Researcher: Which surface of the target, a SnoaL-like domain from Arachnia propionica, does this antibody Fv cover?

The target sequence: MSDFRRKLAEFFDAENRRDWDNYREFLHPQVEWVLEEDVIKGRERYCETIVAAYAQSASRFRMHQMLEFEDGRRIATLLVDTDGRRSLDIFEFEDGLIRREWEYLLGCGADWNGRSLSYGRGQEDAGEIPL

The starting design: VH: EVQLVQSGAEVKKPGASVKVSCKASGYKFTLLDMHWVRQAPGQGLEWIGGIFFVIEKIKYRQKFQGRVTMTADTSTSTVYMELSSLRSEDTAVYYCARGMPLSGWYKLYPPIEVWGQGTLVTVSS VL: DVQVTQSPSSLSASVGDRVTITCRSSQSLIDGRDIDALSWYLHKPGKAPQLLIYEASKRASGVPDRFSGSGSGTDFTLTISSLQPEDFATYYCMQNREKPYTFGQGTKVEIK

The predicted pose of the binder on its target:
Amino acid sequence: MSDFRRKLAEFFDAENRRDWDNYREFLHPQVEWVLEEDVIKGRERYCETIVAAYAQSASRFRMHQMLEFEDGRRIATLLVDTDGRRSLDIFEFEDGLIRREWEYLLGCGADWNGRSLSYGRGQEDAGEIPL
Amino acid sequence: EVQLVQSGAEVKKPGASVKVSCKASGYKFTLLDMHWVRQAPGQGLEWIGGIFFVIEKIKYRQKFQGRVTMTADTSTSTVYMELSSLRSEDTAVYYCARGMPLSGWYKLYPPIEVWGQGTLVTVSS
Amino acid sequence: DVQVTQSPSSLSASVGDRVTITCRSSQSLIDGRDIDALSWYLHKPGKAPQLLIYEASKRASGVPDRFSGSGSGTDFTLTISSLQPEDFATYYCMQNREKPYTFGQGTKVEIK
């Protein structure tokens, strides 16, 4: 459980630093990136896609909230980028590697920054994000 | 710098097939979708279909389903569109066109940005 | 399929005129990033189409400032603030919110 939390934190840090060599080591060779009705299959294609997406972007993001599933394999994350854009990403681990990611885009919300930041640390960040 | 160069004009008889090529250069061929769009004389632009390399899908507009086949050769960075059972109303200029590069988070359906020079296909008896 | 419909189908104008063209979609074109998936193209006979505006209001690289896009959801407008001789062409809107991509029927801008 806590190992996967740490792995995701390192994974996101690698993405923000554009450390693609380290980034790819978190991904299962047959990883699937599920985007609405479409799926990007395989670590090579996943990495090519993410590298291209950031080629001309200085965008960074942070994990605002993390929720572990009771199955011990999946973690949901609420991500916010520097433009205030949000996503809900669910990660599934297999053999200690990211095997599947479901990504749901939640749009832009200025209230997130104000309301999320006003919650106490003890709730983590559980930060009640008004939707 | 980015270029899409299409094969030359074709004249065909009704019932025949035509295969138009589009050679891409100046970018990583498999990262961006490739579309085919046509314009018949006196008509507007009509989307025929596209190859979406990243999600490994090909989508055709329903009207062309069963008559169109789109393929790609990654070793030559070339896309092909084959249209069969040609009719006189298939007379048109056919364009290949590339989707806009992803920026930021991601785009599943980017706008069309770069166009080939067009290929005139004339279907007449 | 998403339908997009332009108005007018043609218009006559003089150099220096302000021209507006509208595009209406059968469904909202706002995507999961809160961005309108609507583009505008210029097309002259014998030439390839040219992207003018994407995401409803963003000007493509190299497109003059006289071209602007506005609107959101289902209703969109292309504006040419001061028509130039090279602007006499046919203009198309296109939605890229979903597959298949669809074009409007076009608006021909003719010299008066």

Modeller: The heavy chain covers strand residues L35, D38 and I40 and a helix bearing R45, E48 and A53. The light chain lies against the target's R85, L105, G107 and C108. Numbering is sequential along each chain. The structures are predictions, and every statement about binding is inferred from them rather than measured.

Researcher: How does heavy-chain E56->D + W105->Y fare?

Modeller: It is a better predicted binder and becomes the baseline. In CDR-H2, D56 keeps the salt bridge to target R45. In CDR-H3, W105 rests on target L79, D81 and S87, whereas Y105 only grazes A53. The pose shifts, and heavy-chain V54 leaves target T49. Neither edit can take the credit alone.

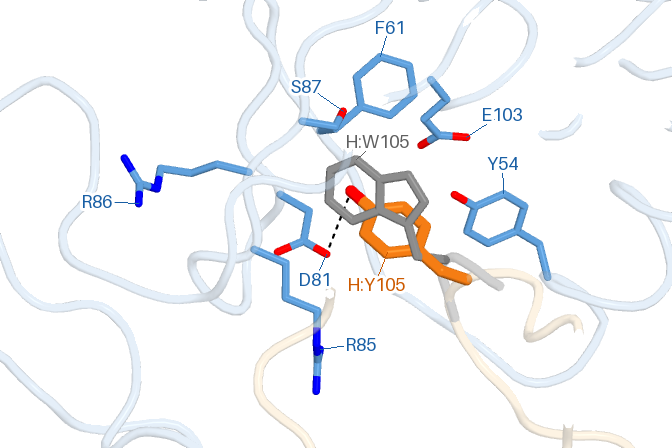
Heavy-chain W105->Y, old side chain gray and new orange, with target residues including D81, R85 and S87 in blue. Only one of the repeated predictions is pictured each time, with dashes for its possible hydrogen bonds; the description keeps to bonds found in a majority of the models.

Researcher: What about heavy-chain V54->I, in CDR-H2?

Modeller: It scores about level, so the baseline stays. Valine touches target I40 and R45, isoleucine just I40. New contacts elsewhere, heavy-chain S103 with target Q56 and light-chain D34 with target G107, bring no net benefit.

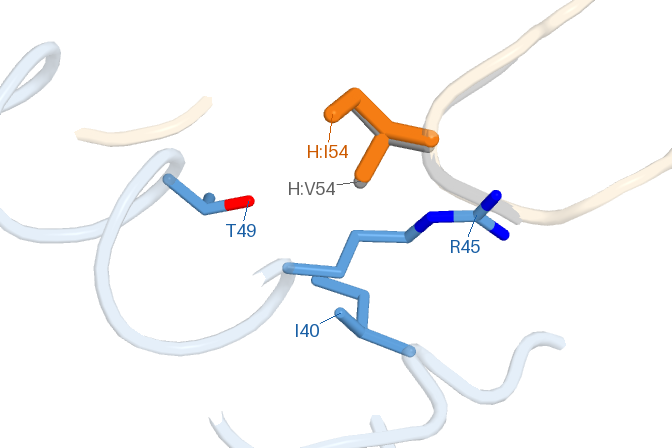
Heavy-chain V54->I with target I40, R45 and T49.

Researcher: And heavy-chain Y106->V, in CDR-H3?

Modeller: That is a predicted gain, and it is carried forward. Tyrosine lies against target L35, I40 and T49, valine against W33 and T49. A compact nonpolar group may fit this largely hydrophobic patch more comfortably.

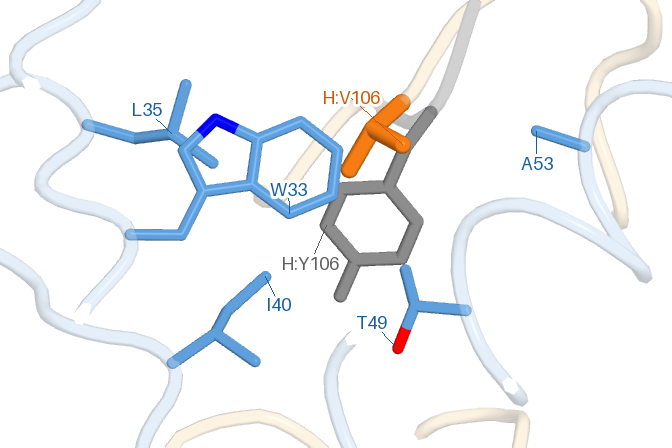
Heavy-chain Y106->V with target W33, L35, I40 and T49.

Researcher: In the same loop, what does heavy-chain S103->N do?

Modeller: Predicted binding is essentially unchanged, and serine stays. Either residue only brushes target A53, Q56 and S57, which may explain the tolerance. Light-chain R33 also picks up contact with target R85.

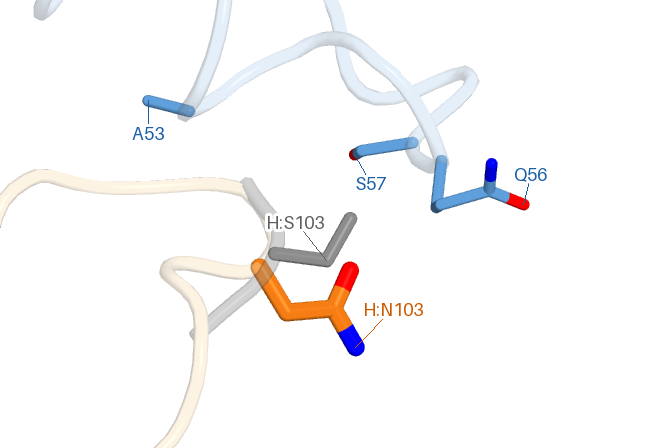
Heavy-chain S103->N with target A53, Q56 and S57.

Researcher: How does heavy-chain I55->M, in CDR-H2, compare?

Modeller: This candidate scores far below the baseline. Methionine keeps isoleucine's contact with target D38 and adds I40, while heavy-chain V54 reaches target T49 and light-chain R33 reaches target R85. However, heavy-chain Y109 loses its hydrogen bond to target D38. Isoleucine's particular shape may matter more than extra contact.

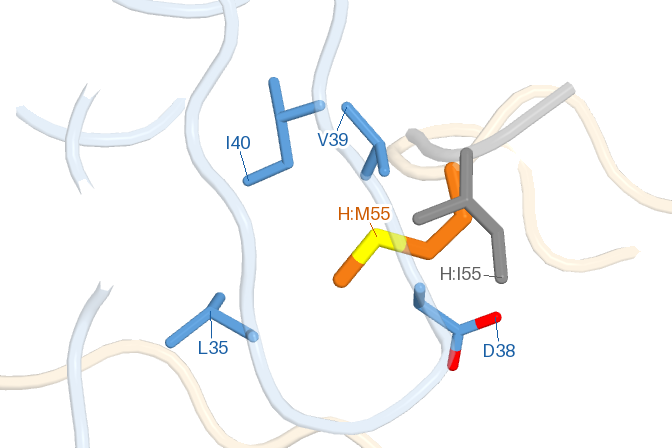
Heavy-chain I55->M with target L35, D38, V39 and I40.

Researcher: What happens with light-chain R33->I, in CDR-L1?

Modeller: It is a poorer predicted binder and is set aside. Arginine forms a salt bridge with target E103 and leans on L105. Isoleucine touches L105 and R85 but cannot pair with E103. This partly charged site may prefer a long side chain with a polar tip.

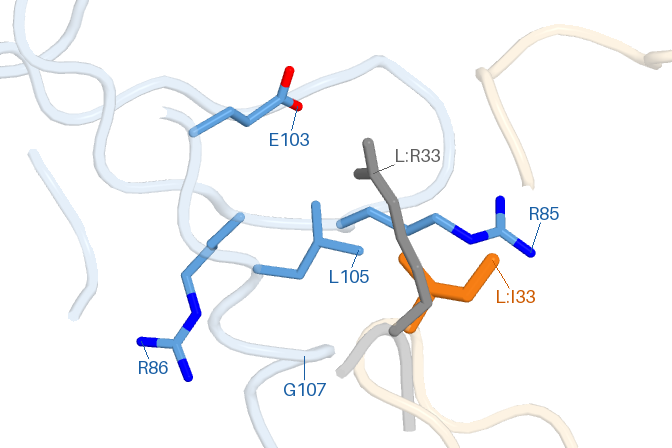
Light-chain R33->I with target R85, E103 and L105.

Researcher: And heavy-chain V54->D?

Modeller: The predicted loss is large, so valine stays. In the baseline it sits against target I40, and a backbone hydrogen bond links it to R45. With aspartate, the complex cannot be placed reliably. Putting a charge against hydrophobic I40 is a plausible cost.

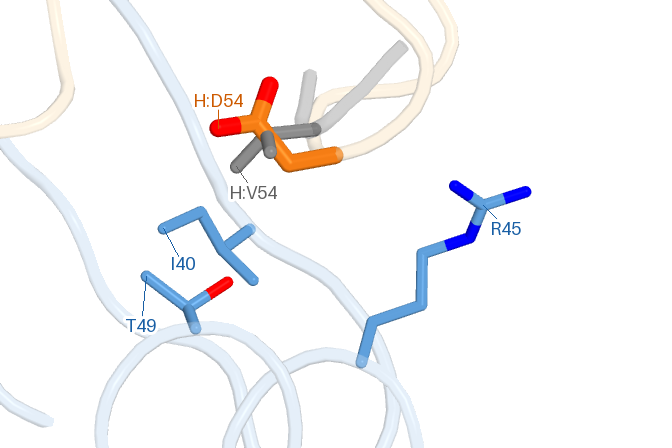
Heavy-chain V54->D with target I40, R45 and T49.

Researcher: What about heavy-chain V54->P + K57->P?

Modeller: The pair scores far below the baseline and is dropped. It replaces both that valine and the lysine that pairs with target D38, and no dependable binding pose emerges. Prolines restrict the backbone and might distort CDR-H2, but the effects of these edits cannot be separated.

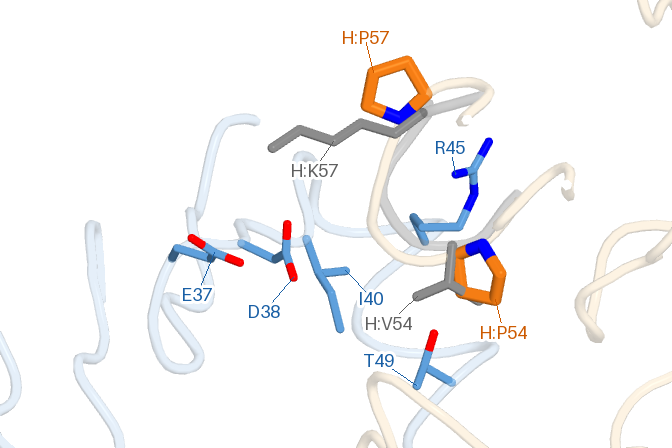
Heavy-chain V54->P + K57->P laid onto the earlier design's pose, with target D38, I40 and R45.

Researcher: How does neighboring heavy-chain F53->E fare?

Modeller: It gives a predicted loss and is not kept. The backbone hydrogen bond to target R45 survives, and heavy-chain L102 gains contact with target A52, but heavy-chain K28 loses its salt bridge to target E48. The cost may therefore be indirect.

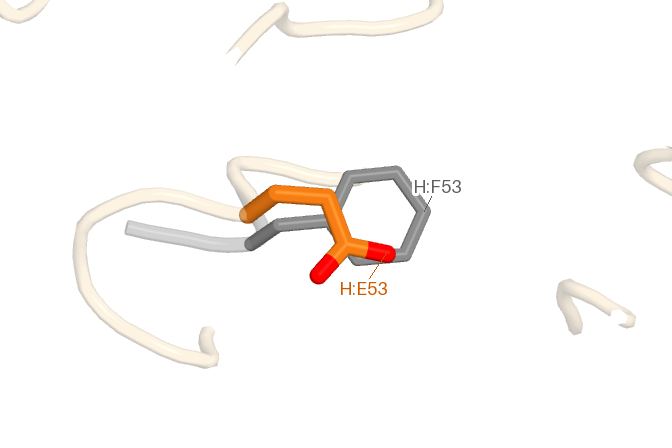
Heavy-chain F53->E, with no target residue near enough to draw.

Researcher: And light-chain R33->V?

Modeller: This candidate scores below the baseline, which stands. Like isoleucine, valine touches target R85 and L105 and gives up the salt bridge to E103, again suggesting that short, nonpolar side chains suit this site less well.

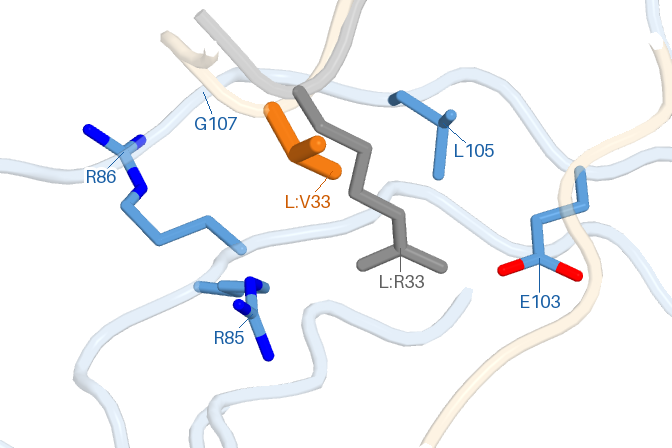
Light-chain R33->V with target R85, E103 and L105.

Researcher: What does heavy-chain I55->L do?

Modeller: It makes a poorer predicted binder, so isoleucine stays. Both residues rest on target D38, and the contacts do not explain the difference. Where the side chain branches may matter.

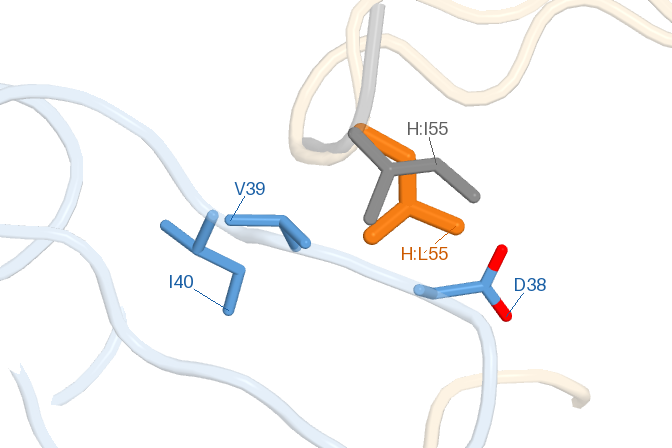
Heavy-chain I55->L with target D38, V39 and I40.

Researcher: How about heavy-chain D56->F?

Modeller: That is a large predicted loss, and the baseline holds. Aspartate pairs with target R45, as glutamate does in the starting design. Bulky, uncharged phenylalanine cannot form that salt bridge, a likely reason, although its pose is too uncertain to read contacts from.

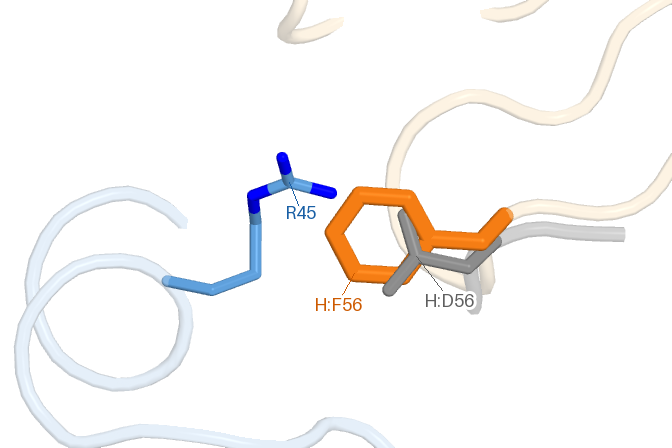
Heavy-chain D56->F with target R45.

Researcher: And light-chain A37->D, in CDR-L1?

Modeller: It scores far above the baseline and replaces it. Neither residue makes steady contact with the target. Light-chain R33 gains contact with target R85 but loses its salt bridge to E103, and heavy-chain K57 loses its own to target D38. These changes do not explain the gain; an effect on loop shape is only a possibility.

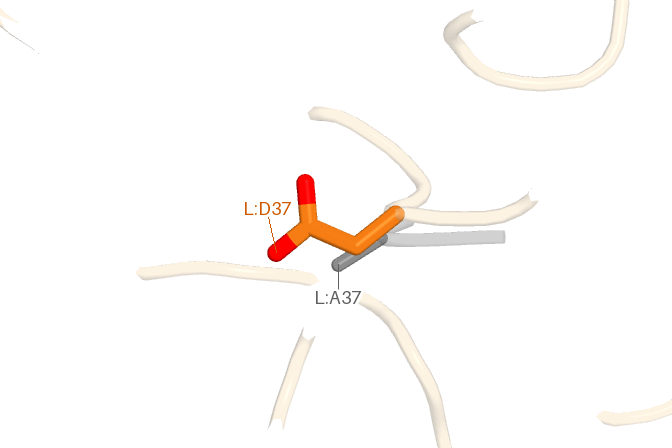
Light-chain A37->D, with no target residue near enough to draw.

Researcher: What happens with heavy-chain I55->F?

Modeller: It is a poorer predicted binder and is left behind. Phenylalanine spreads beyond target D38 to L35, V39 and I40. Heavy-chain K57 regains its salt bridge, and CDR-H3 contacts rearrange, with heavy-chain V106 leaving target T49 and heavy-chain Y109 losing its hydrogen bond to target D38. Together with methionine and leucine, this suggests a specific fit for isoleucine.

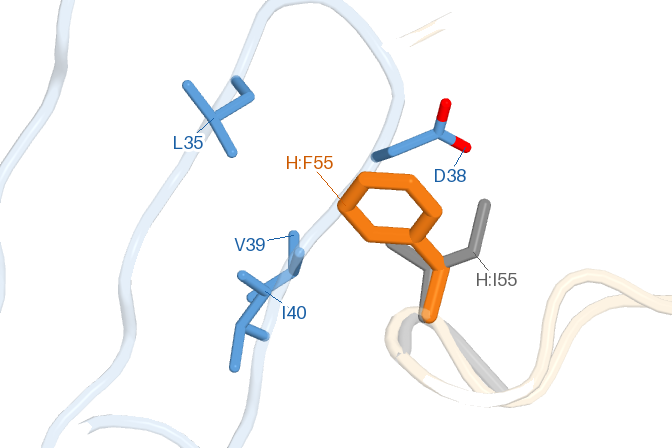
Heavy-chain I55->F with target L35, D38, V39 and I40.

Researcher: How does heavy-chain K28->E + V106->Y compare?

Modeller: It brings a large predicted loss, and neither edit is kept. In CDR-H1, K28 pairs with target E48, whereas like-charged E28 has no stable contact. V106 touches target W33, L35 and T49; tyrosine trades T49 for Y54 and E103, hydrogen bonding to the latter, and the pose shifts. Charge reversal, bulk or both could be responsible.

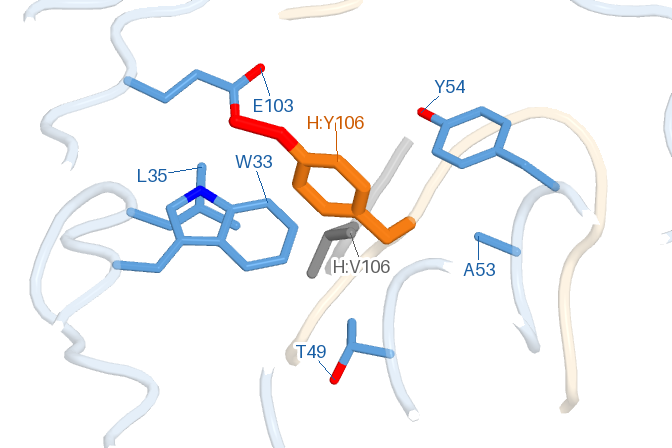
Heavy-chain V106->Y with target W33, L35, T49, Y54 and E103.

Researcher: And light-chain R33->Y?

Modeller: The prediction is roughly a tie, so arginine stays. Tyrosine preserves the contacts with target R85 and L105 and adds a hydrogen bond to E103, consistent with a preference for reach and a polar tip rather than positive charge itself.

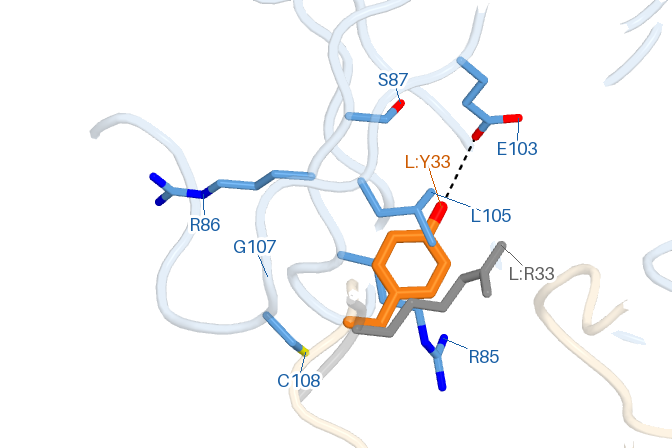
Light-chain R33->Y with target R85, E103 and L105.

Researcher: Which candidate ranks highest overall?

Modeller: The one combining heavy-chain E56->D + W105->Y + Y106->V with light-chain A37->D. It is a far better predicted binder than the starting design, with a confidently modelled interface.

Its sequence: VH: EVQLVQSGAEVKKPGASVKVSCKASGYKFTLLDMHWVRQAPGQGLEWIGGIFFVIDKIKYRQKFQGRVTMTADTSTSTVYMELSSLRSEDTAVYYCARGMPLSGYVKLYPPIEVWGQGTLVTVSS VL: DVQVTQSPSSLSASVGDRVTITCRSSQSLIDGRDIDDLSWYLHKPGKAPQLLIYEASKRASGVPDRFSGSGSGTDFTLTISSLQPEDFATYYCMQNREKPYTFGQGTKVEIK

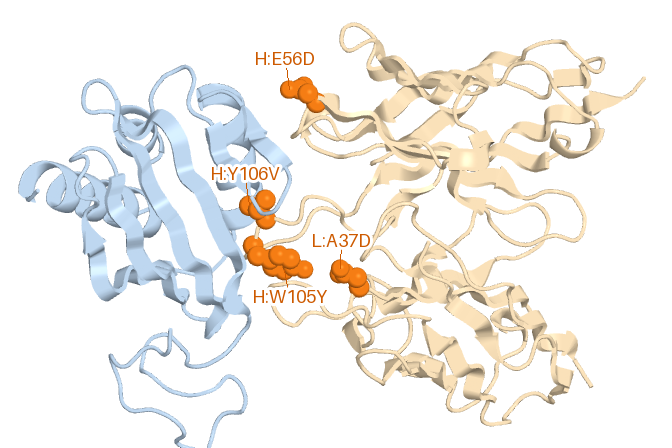
The whole final complex, target pale blue and binder pale orange, with side chains that differ from the start as orange spheres.

Researcher: What does this target want from a binder?

Modeller: Along the target's helix, the predictions favor complementary charges: heavy-chain K28 opposite E48, and heavy-chain D56 opposite R45. They favor compact hydrophobic residues against the strands, with valine or isoleucine at heavy-chain 54 on target I40, isoleucine at heavy-chain 55 beside target D38, and valine at heavy-chain 106 on target W33 and L35. Heavy-chain L108 adds hydrophobic contact there, and Y109 hydrogen bonds to target D38.

Hydrogen bonds involving the backbone link heavy-chain F53 and G104 to target R45 and A53, and light-chain G32 and D34 to target G107 and C108. The predictions also favor arginine or tyrosine at light-chain 33, and aspartate at light-chain 37 despite its lack of steady contact.

On the heavy chain, they disfavor acidic residues at 53 or 54, methionine, leucine or phenylalanine at 55, phenylalanine at 56, and the combinations V54->P + K57->P and K28->E + V106->Y. At light-chain 33, they disfavor short, nonpolar side chains.